Interviewer: The target is an SRPBCC family protein from Alphaproteobacteria, possibly a single domain of it: MIYHEHTRSIDATPEEVWSVLGRFMHIDEFAPEVKSVDALTDGADGRGSKRRCHFENGTSLVEEVIDWQANRGYTVRLSEMAAMPLREANAGIAIEPLARGRSKVRRGMQYRVKYGPLG

The starting design is a 73-residue minibinder: MSRKEKILEKMVEIVMSDDDDAYEKLKEIVEEVKDDDDEEFKEIVENFYENGVHVVPPAYSGTLEALFAIFNR

Backbone model:
């Protein structure tokens, strides 16, 4: 299992960051690579929420929330990955408060690759 | 881990590294495997090169840069 992460300081409180990030079904409104989102589940966002994200090249993938902590982040399980040869993949983002109303925001991804059609 | 799995892991690591020469490195791998006898493997590599760079999972992708742009000056 391979893991990658990246961190950045943001001049906003965790609640302010979450006011954007927590809009799970609306990631296409602020993530530049996402063309559109299909909400695959109804109701309040949280564990079990699913979105299909469409990219400009016509491919898509599904993200399902497997951990959701308001004002602190979420983790998704990836599936239906048309372009990426991944067997198991999780991605997520975490918000840690810093002094003076700032936040440390960390994104991470872990995965295993595959080759050939499996299944 | 098989050779083919190692090649795919290398390709994914190149994409995730955000280096300026990512496309050049990926192209070198595509060229290395284009004469491989395994047509299925070549199709996976080519599809990933053509499409995978643009489909980094949204929960990981440029969300940090977007958040930074929204909240920082």
């Amino acid at each position: 299992m391979i893991y990658h992460e990246h961190t950045r300081s943001i001049d906003a409180t965790p609640e302010e960051v979450w006011s954007v990030l927590g809009r799970f079904m609306h990631i296409d409104e602020f993530a530049p690579e996402v063309k559109s989102v299909d909400a695959l589940t109804d109701g309040a966002d949280g564990r079990g929420s699913k979105r299909r994200c469409h990219f400009e090249n016509g491919t898509s993938l599904v993200e399902e929330v497997i951990d959701w902590q308001a004002n602190r982040g979420y983790t998704v399980r990836l599936s239906e990955m048309a372009a990426m040869p991944l067997r198991e993949a999780n991605a997520g983002i975490a918000i840690e408060p810093l002094a003076r109303g700032r936040s440390k925001v960390r994104r991470g991804m872990q995965y295993r690759v595959k080759y050939g059609p499996l299944g | 881990m098989s050779r083919k799995e190692k090649i795919l892991e290398k390709m994914v690591e190149i994409v995730m590294s955000d280096d300026d020469d990512a496309y050049e490195k990926l192209k070198e791998i595509v060229e290395e495997v284009k004469d491989d006898d395994d047509e299925e493997f070549k199709e996976i590599v080519e599809n990933f090169y053509e499409n995978g760079v643009h489909v980094v999972p949204p929960a990981y992708s440029g969300t940090l840069e977007a958040l930074f742009a929204i909240f920082n000056r």

What is the site like?

Designer: It spans strands, helices and loops, mixing hydrophobic patches with charged side chains. Binder helix 1 lies against the target's Val113 and Tyr115, while helix 3 runs from the target's Met84 past Phe55 to Arg8 and Ile10. All structures and outcomes here are computed, not measured.

Interviewer: Does E13R with D38K bind more tightly or more loosely than the start?

Designer: More loosely, in the prediction. Binder Glu13 grazes the target's Ile2, His4 and Tyr111, and binder Asp38, in a loop, grazes target Tyr115. Both charges reverse, but the design cannot be placed reliably, so the cause is unclear.

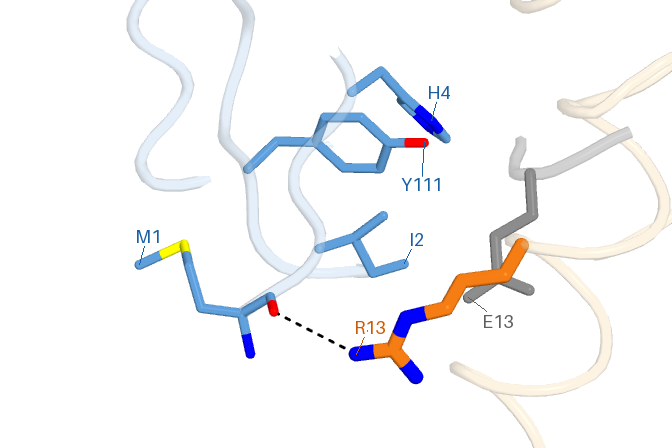
E13R beside target Ile2, His4 and Tyr111, with the old side chain gray, the new one orange and target residues blue. Dashes in these pictures mark polar contacts in a single prediction; the text counts only contacts that most of the models share.

Interviewer: How does a design with L8R, Y60Q and L64Y fare?

Designer: It is predicted to fare worse. Binder Leu8 rests on the target's Pro85, Val113 and Tyr115, while binder Tyr60 and Leu64 cover the strands around target Arg107. No dependable structure emerges. Putting charge into hydrophobic packing may hurt, but no substitution is isolated.

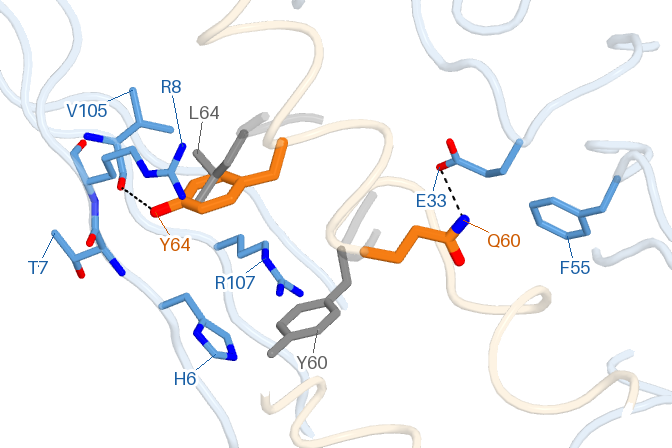
L64Y and Y60Q with target His6, Arg8, Val105 and Arg107.

Interviewer: Do K4R and G52L leave binding intact?

Designer: No, they impair modelled binding. Binder Lys4 lies against target Tyr115, and binder Gly52 just reaches target Ala83. Leucine might crowd a space that suits glycine, though the new arrangement is uncertain.

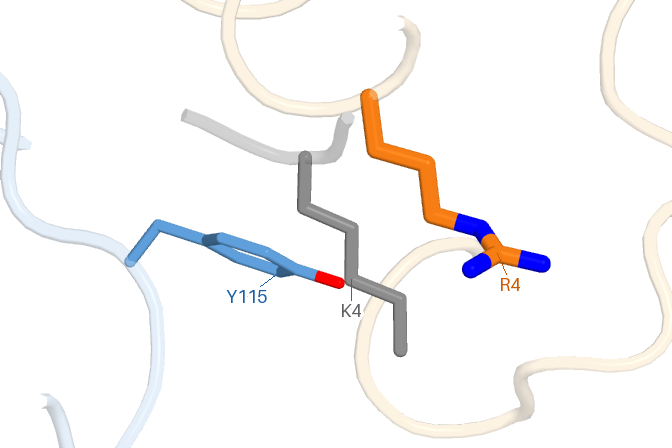
K4R beside target Tyr115.

Interviewer: What would you expect from D18G with E65D?

Designer: Expect much weaker binding. The binder's loop residue Asp18 has no stable partner, whereas its Glu65 forms a salt bridge with target Arg8. Shorter aspartate may reach poorly, or glycine may loosen the loop; there is no trustworthy pose to decide.

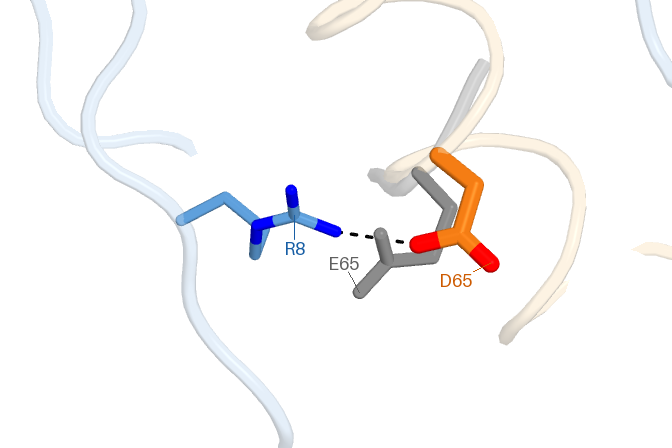
E65D beside target Arg8.

Interviewer: Suppose E5K, E65D and I70L are present. Is this a poorer binder?

Designer: Yes, a poorer one by prediction, with no settled placement. Binder Glu5 brushes target Val113 and Tyr115, and binder Ile70 brushes target Val20 and Phe30. The shortened acid is again a suspect, but again has company.

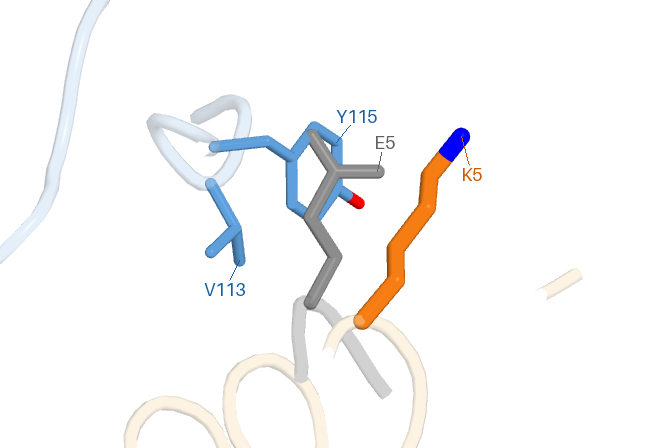
E5K beside target Val113 and Tyr115.

Interviewer: Does E5M with I70L hold on as well as the start?

Designer: No, it is predicted to hold less well. Both original side chains touch the target only lightly and the new contacts are unresolved, leaving the loss unexplained. The start remains the running best.

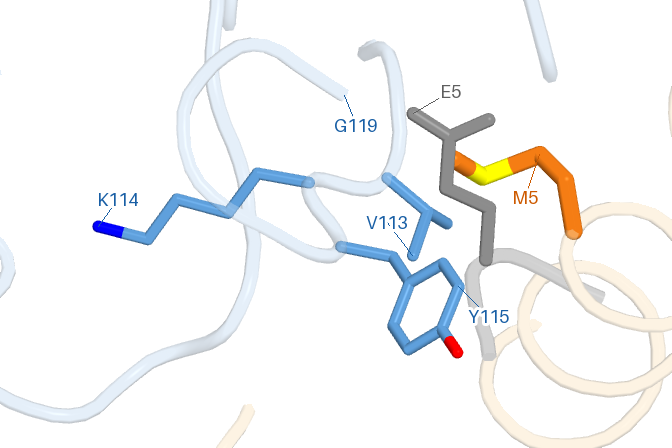
E5M with target Val113, Lys114 and Tyr115.

Interviewer: Is binding tighter or looser with E9A and F48W?

Designer: Neither; computed binding is about the same, so they are not kept. Binder Trp48 retains phenylalanine's contacts with target Met84 and Pro85 and adds Ala83. Binder Ala9 largely gives up glutamate's packing against target Ile2 and Val113, and binder Asn47 and Asn51 lose hydrogen bonds. Gains and losses may cancel.

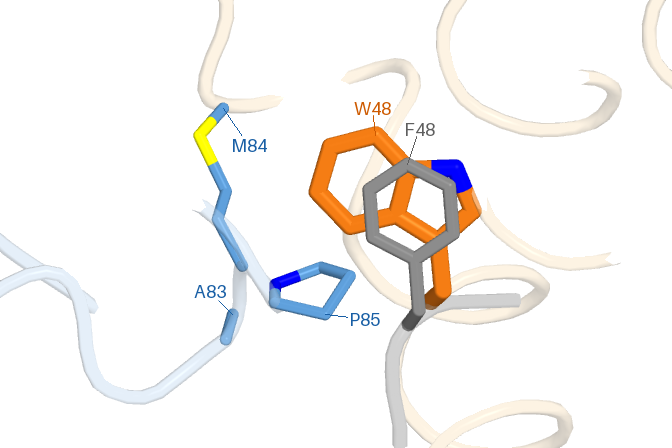
F48W with target Ala83, Met84 and Pro85.

Interviewer: How do S2V and P58Y fare?

Designer: Better in the prediction, making this the running best. Binder position 2 loses a faint contact with target Tyr115. Binder Pro58 sits among the target's Val34, Cys53, Phe55, Leu61 and Glu63, whereas tyrosine lies against Glu33. Binder Val56 now meets target Met84, and binder Asn72 bonds to target Ser9's backbone. The benefit may come from this wider resettling.

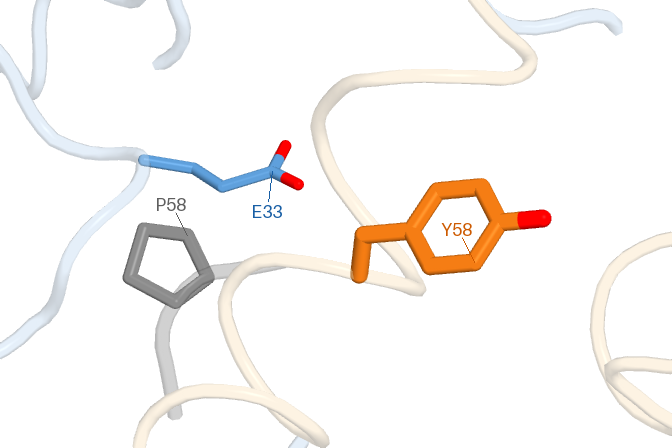
P58Y beside target Glu33, with the old binder laid onto the new pose.

Interviewer: Does adding E40Y and A59P leave binding intact?

Designer: No, predicted binding falls sharply. Binder Tyr40 rests on target Tyr115 and Gly116, where glutamate hardly reaches, and binder position 59 touches target Phe55 either way. Binder Glu13 loses its hydrogen bond to target His4. Proline may strain the backbone, but the local contacts do not explain the drop.

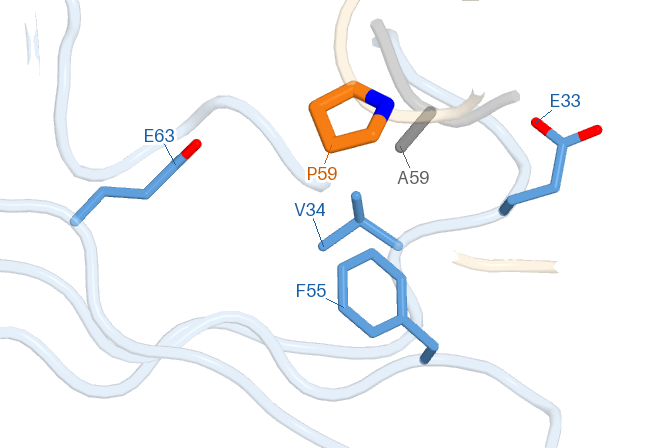
A59P with target Glu33, Val34, Phe55 and Glu63.

Interviewer: What should I expect from D38L with F68A?

Designer: Expect far weaker binding. Binder Phe68 covers target Arg8 and Ile10, while alanine reaches only Arg8. Binder position 38 loses its light touch on target Tyr115, and helix 1 contacts shift. Lost packing or a disturbed binder loop could be responsible.

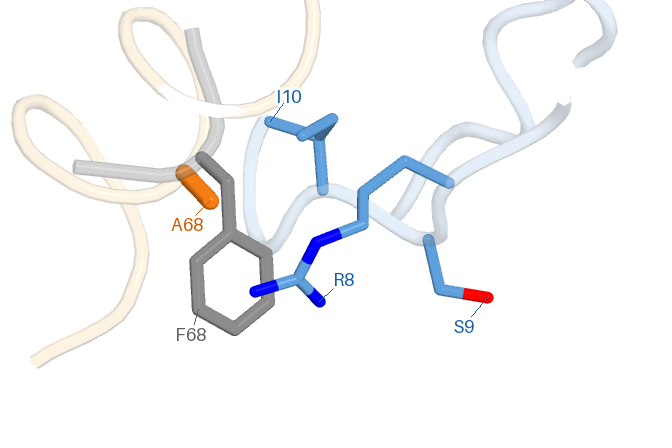
F68A with target Arg8, Ser9 and Ile10.

Interviewer: Would H54M with Y60L make a poorer binder?

Designer: No, it is modelled as about equally good, and the running best stands. Binder Met54 spreads over target Glu33 and Phe55 through Asn57, where histidine only skims Glu33. Binder Leu60 trades tyrosine's hydrogen bonds with target Glu63 and Arg107 for packing against His4, His6 and Gly108, perhaps an even exchange overall.

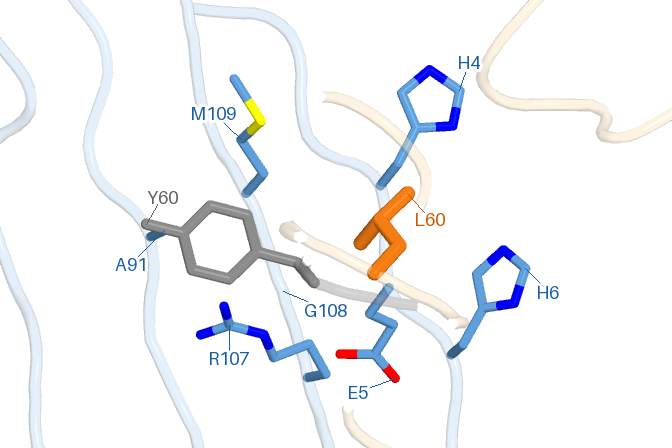
Y60L with target His4, His6, Arg107 and Gly108.

Interviewer: With E9Y and E13N, does it still hold on as well?

Designer: No, less well, says the prediction. Binder Tyr9 keeps target Ile2 and Val113 and adds Tyr111, but binder Asn13 lacks glutamate's hydrogen bond to target His4. The shorter, neutral side chain may cost more than the ring adds.

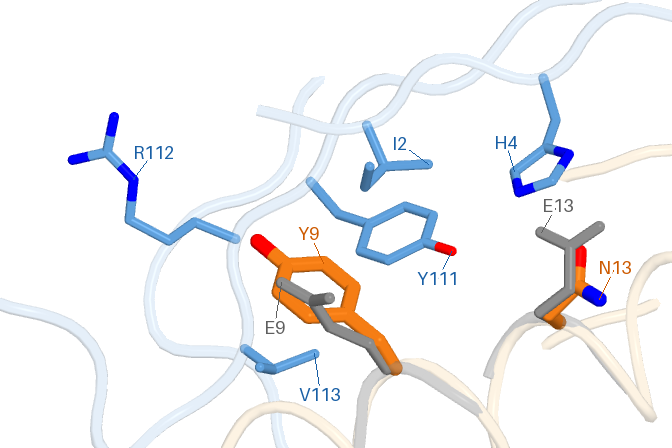
E9Y and E13N with target Ile2, His4, Tyr111 and Val113.

Interviewer: Does M16Y with V55Q bind more tightly or more loosely?

Designer: More tightly, as computed, and both carry forward. Binder Tyr16 lies against target His4 and Tyr111, where methionine meets His4 and Met109. Binder Gln55 keeps valine's contact with target Phe55, adds Met84 and hydrogen-bonds to Thr59. Its length and polar tip plausibly suit this mixed surface, though either substitution could supply the gain.

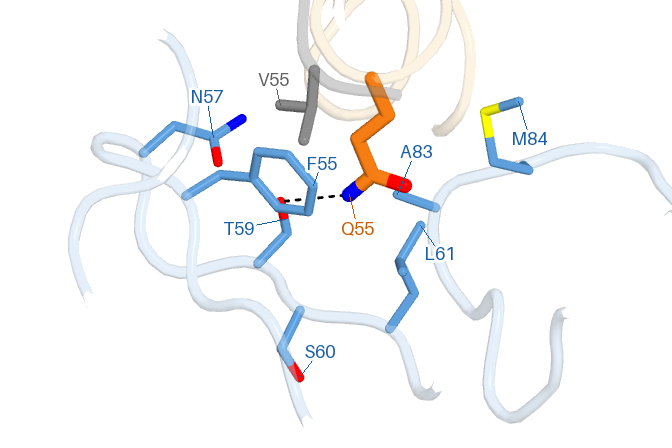
V55Q with target Phe55, Thr59 and Met84.

Interviewer: How do E9V, P57K and A59L fare together?

Designer: They are predicted to fare better, giving a new running best. Binder Val9 still meets target Ile2 and Val113, and binder Lys57, like proline, only grazes target Glu33. Binder Leu59 keeps alanine's backbone hydrogen bond to target Arg107 while reaching Leu78, Met84 and Met109. Filling that hydrophobic patch is a likely, though unisolated, explanation.

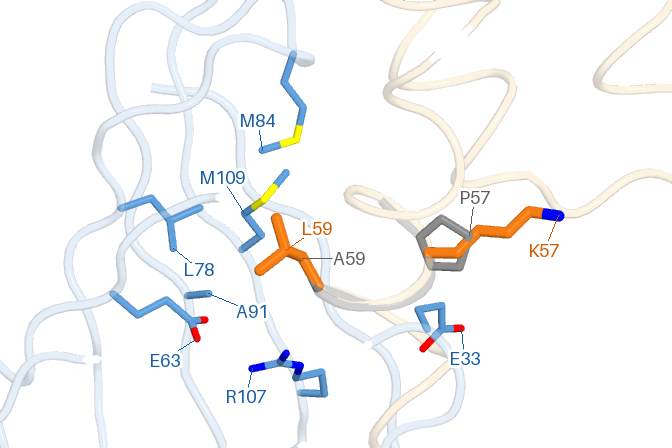
A59L and P57K with target Glu33, Leu78, Met84, Arg107 and Met109.

Interviewer: Does binding survive Y60L with F68D?

Designer: Yes, and modelled binding improves, so both are kept. By now binder Tyr60 scarcely touches target His6 and Arg107, and leucine settles against His4, Gly108 and Met109. Binder Phe68 has already lost target Ile10 and meets only Arg8, with which aspartate forms a salt bridge. Binder Tyr16 also gains hydrogen bonds to target Glu5 and His6. The changed setting and the added charge may explain why these positions respond differently than before.

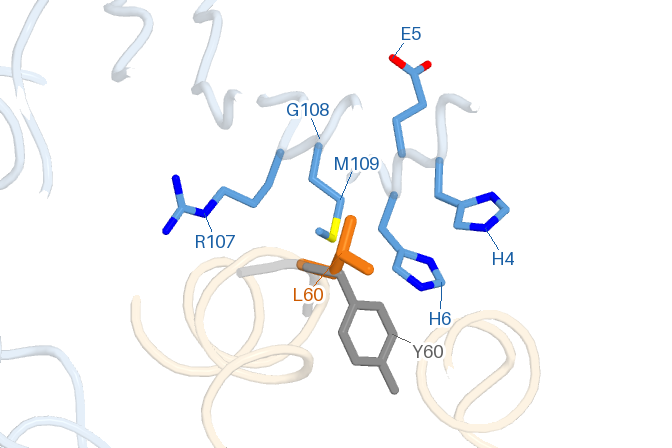
Y60L with target His4, Gly108 and Met109.

Interviewer: What would you expect from Y58F with L60Y?

Designer: Expect much weaker binding. In the running best, binder Tyr58 nestles among the target's Ile27, Val34 and Phe55 and hydrogen-bonds to Arg51 and Glu63. Phenylalanine lacks the hydroxyl for those bonds, and tyrosine at binder position 60 may fit less well than leucine. Without a reliable new structure, both remain inferences.

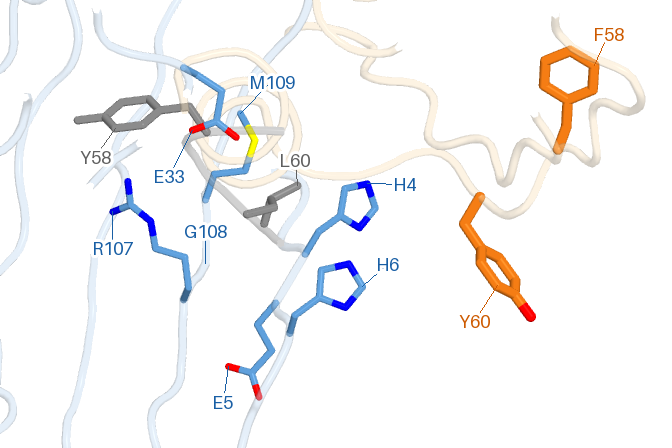
Y58F and L60Y with target His4, Glu33, Arg107 and Met109, the variant laid onto the earlier design's pose.

Interviewer: Suppose L8W and L64R are present. Is the binder poorer?

Designer: Yes, far poorer in the prediction. Binder Trp8 gains target Leu86 and Tyr111 but gives up leucine's contacts with Lys114 and Tyr115. Binder Arg64 keeps target His6 and Arg8 but loses Thr7, Val105 and Arg107. A positive charge near those arginines may be repelled, and bulky tryptophan may displace helix 1.

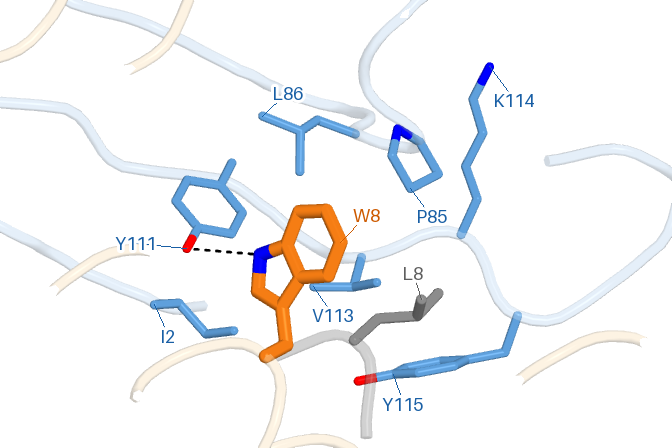
L8W with target Pro85, Leu86, Tyr111, Val113 and Tyr115.

Interviewer: Which design is best overall?

Designer: The one carrying S2V, E9V, M16Y, V55Q, P57K, P58Y, A59L, Y60L and F68D. It has a confidently modelled interface and is predicted to bind far better than the start: MVRKEKILVKMVEIVYSDDDDAYEKLKEIVEEVKDDDDEEFKEIVENFYENGVHQVKYLLSGTLEALDAIFNR

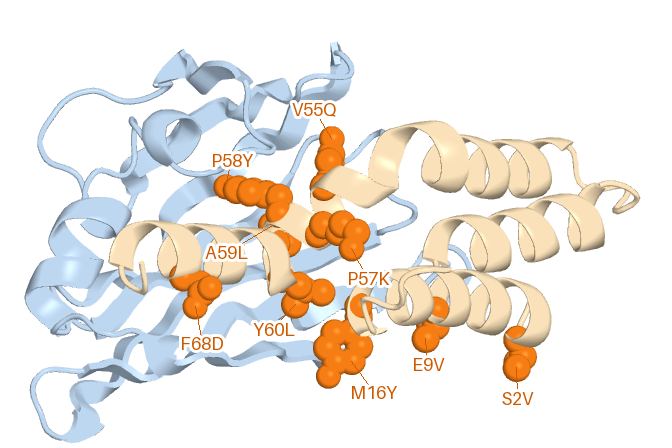
The whole final complex, with the target pale blue, the binder pale orange and side chains that differ from the start as orange spheres.

Interviewer: What does this target want from a binder?

Designer: The predictions favor hydrophobic packing supported by well-placed polar groups, although substitutions come in sets, so individual credit is inferred. At the centre, they favor binder Gln55 bonding to target Thr59, binder Tyr58 bonding to target Arg51 and Glu63, and leucines at binder positions 59 and 60 around target Met109.

Further along, the binder's Leu64, Leu67 and Phe71 supply nonpolar contact, and its Asp68 pairs with target Arg8. The binder's Leu8, Ile44 and Phe48 gather around target Pro85, while binder Tyr16 lies along target His4 to His6.

The predictions disfavor designs with arginine or large rings at binder positions 8 and 64, proline at 59, alanine at 68, a shortened acid at 65, a replaced Glu13, or phenylalanine in place of Tyr58. Extra contacts alone do not ensure a predicted gain, and each side chain is best judged against its current neighbours.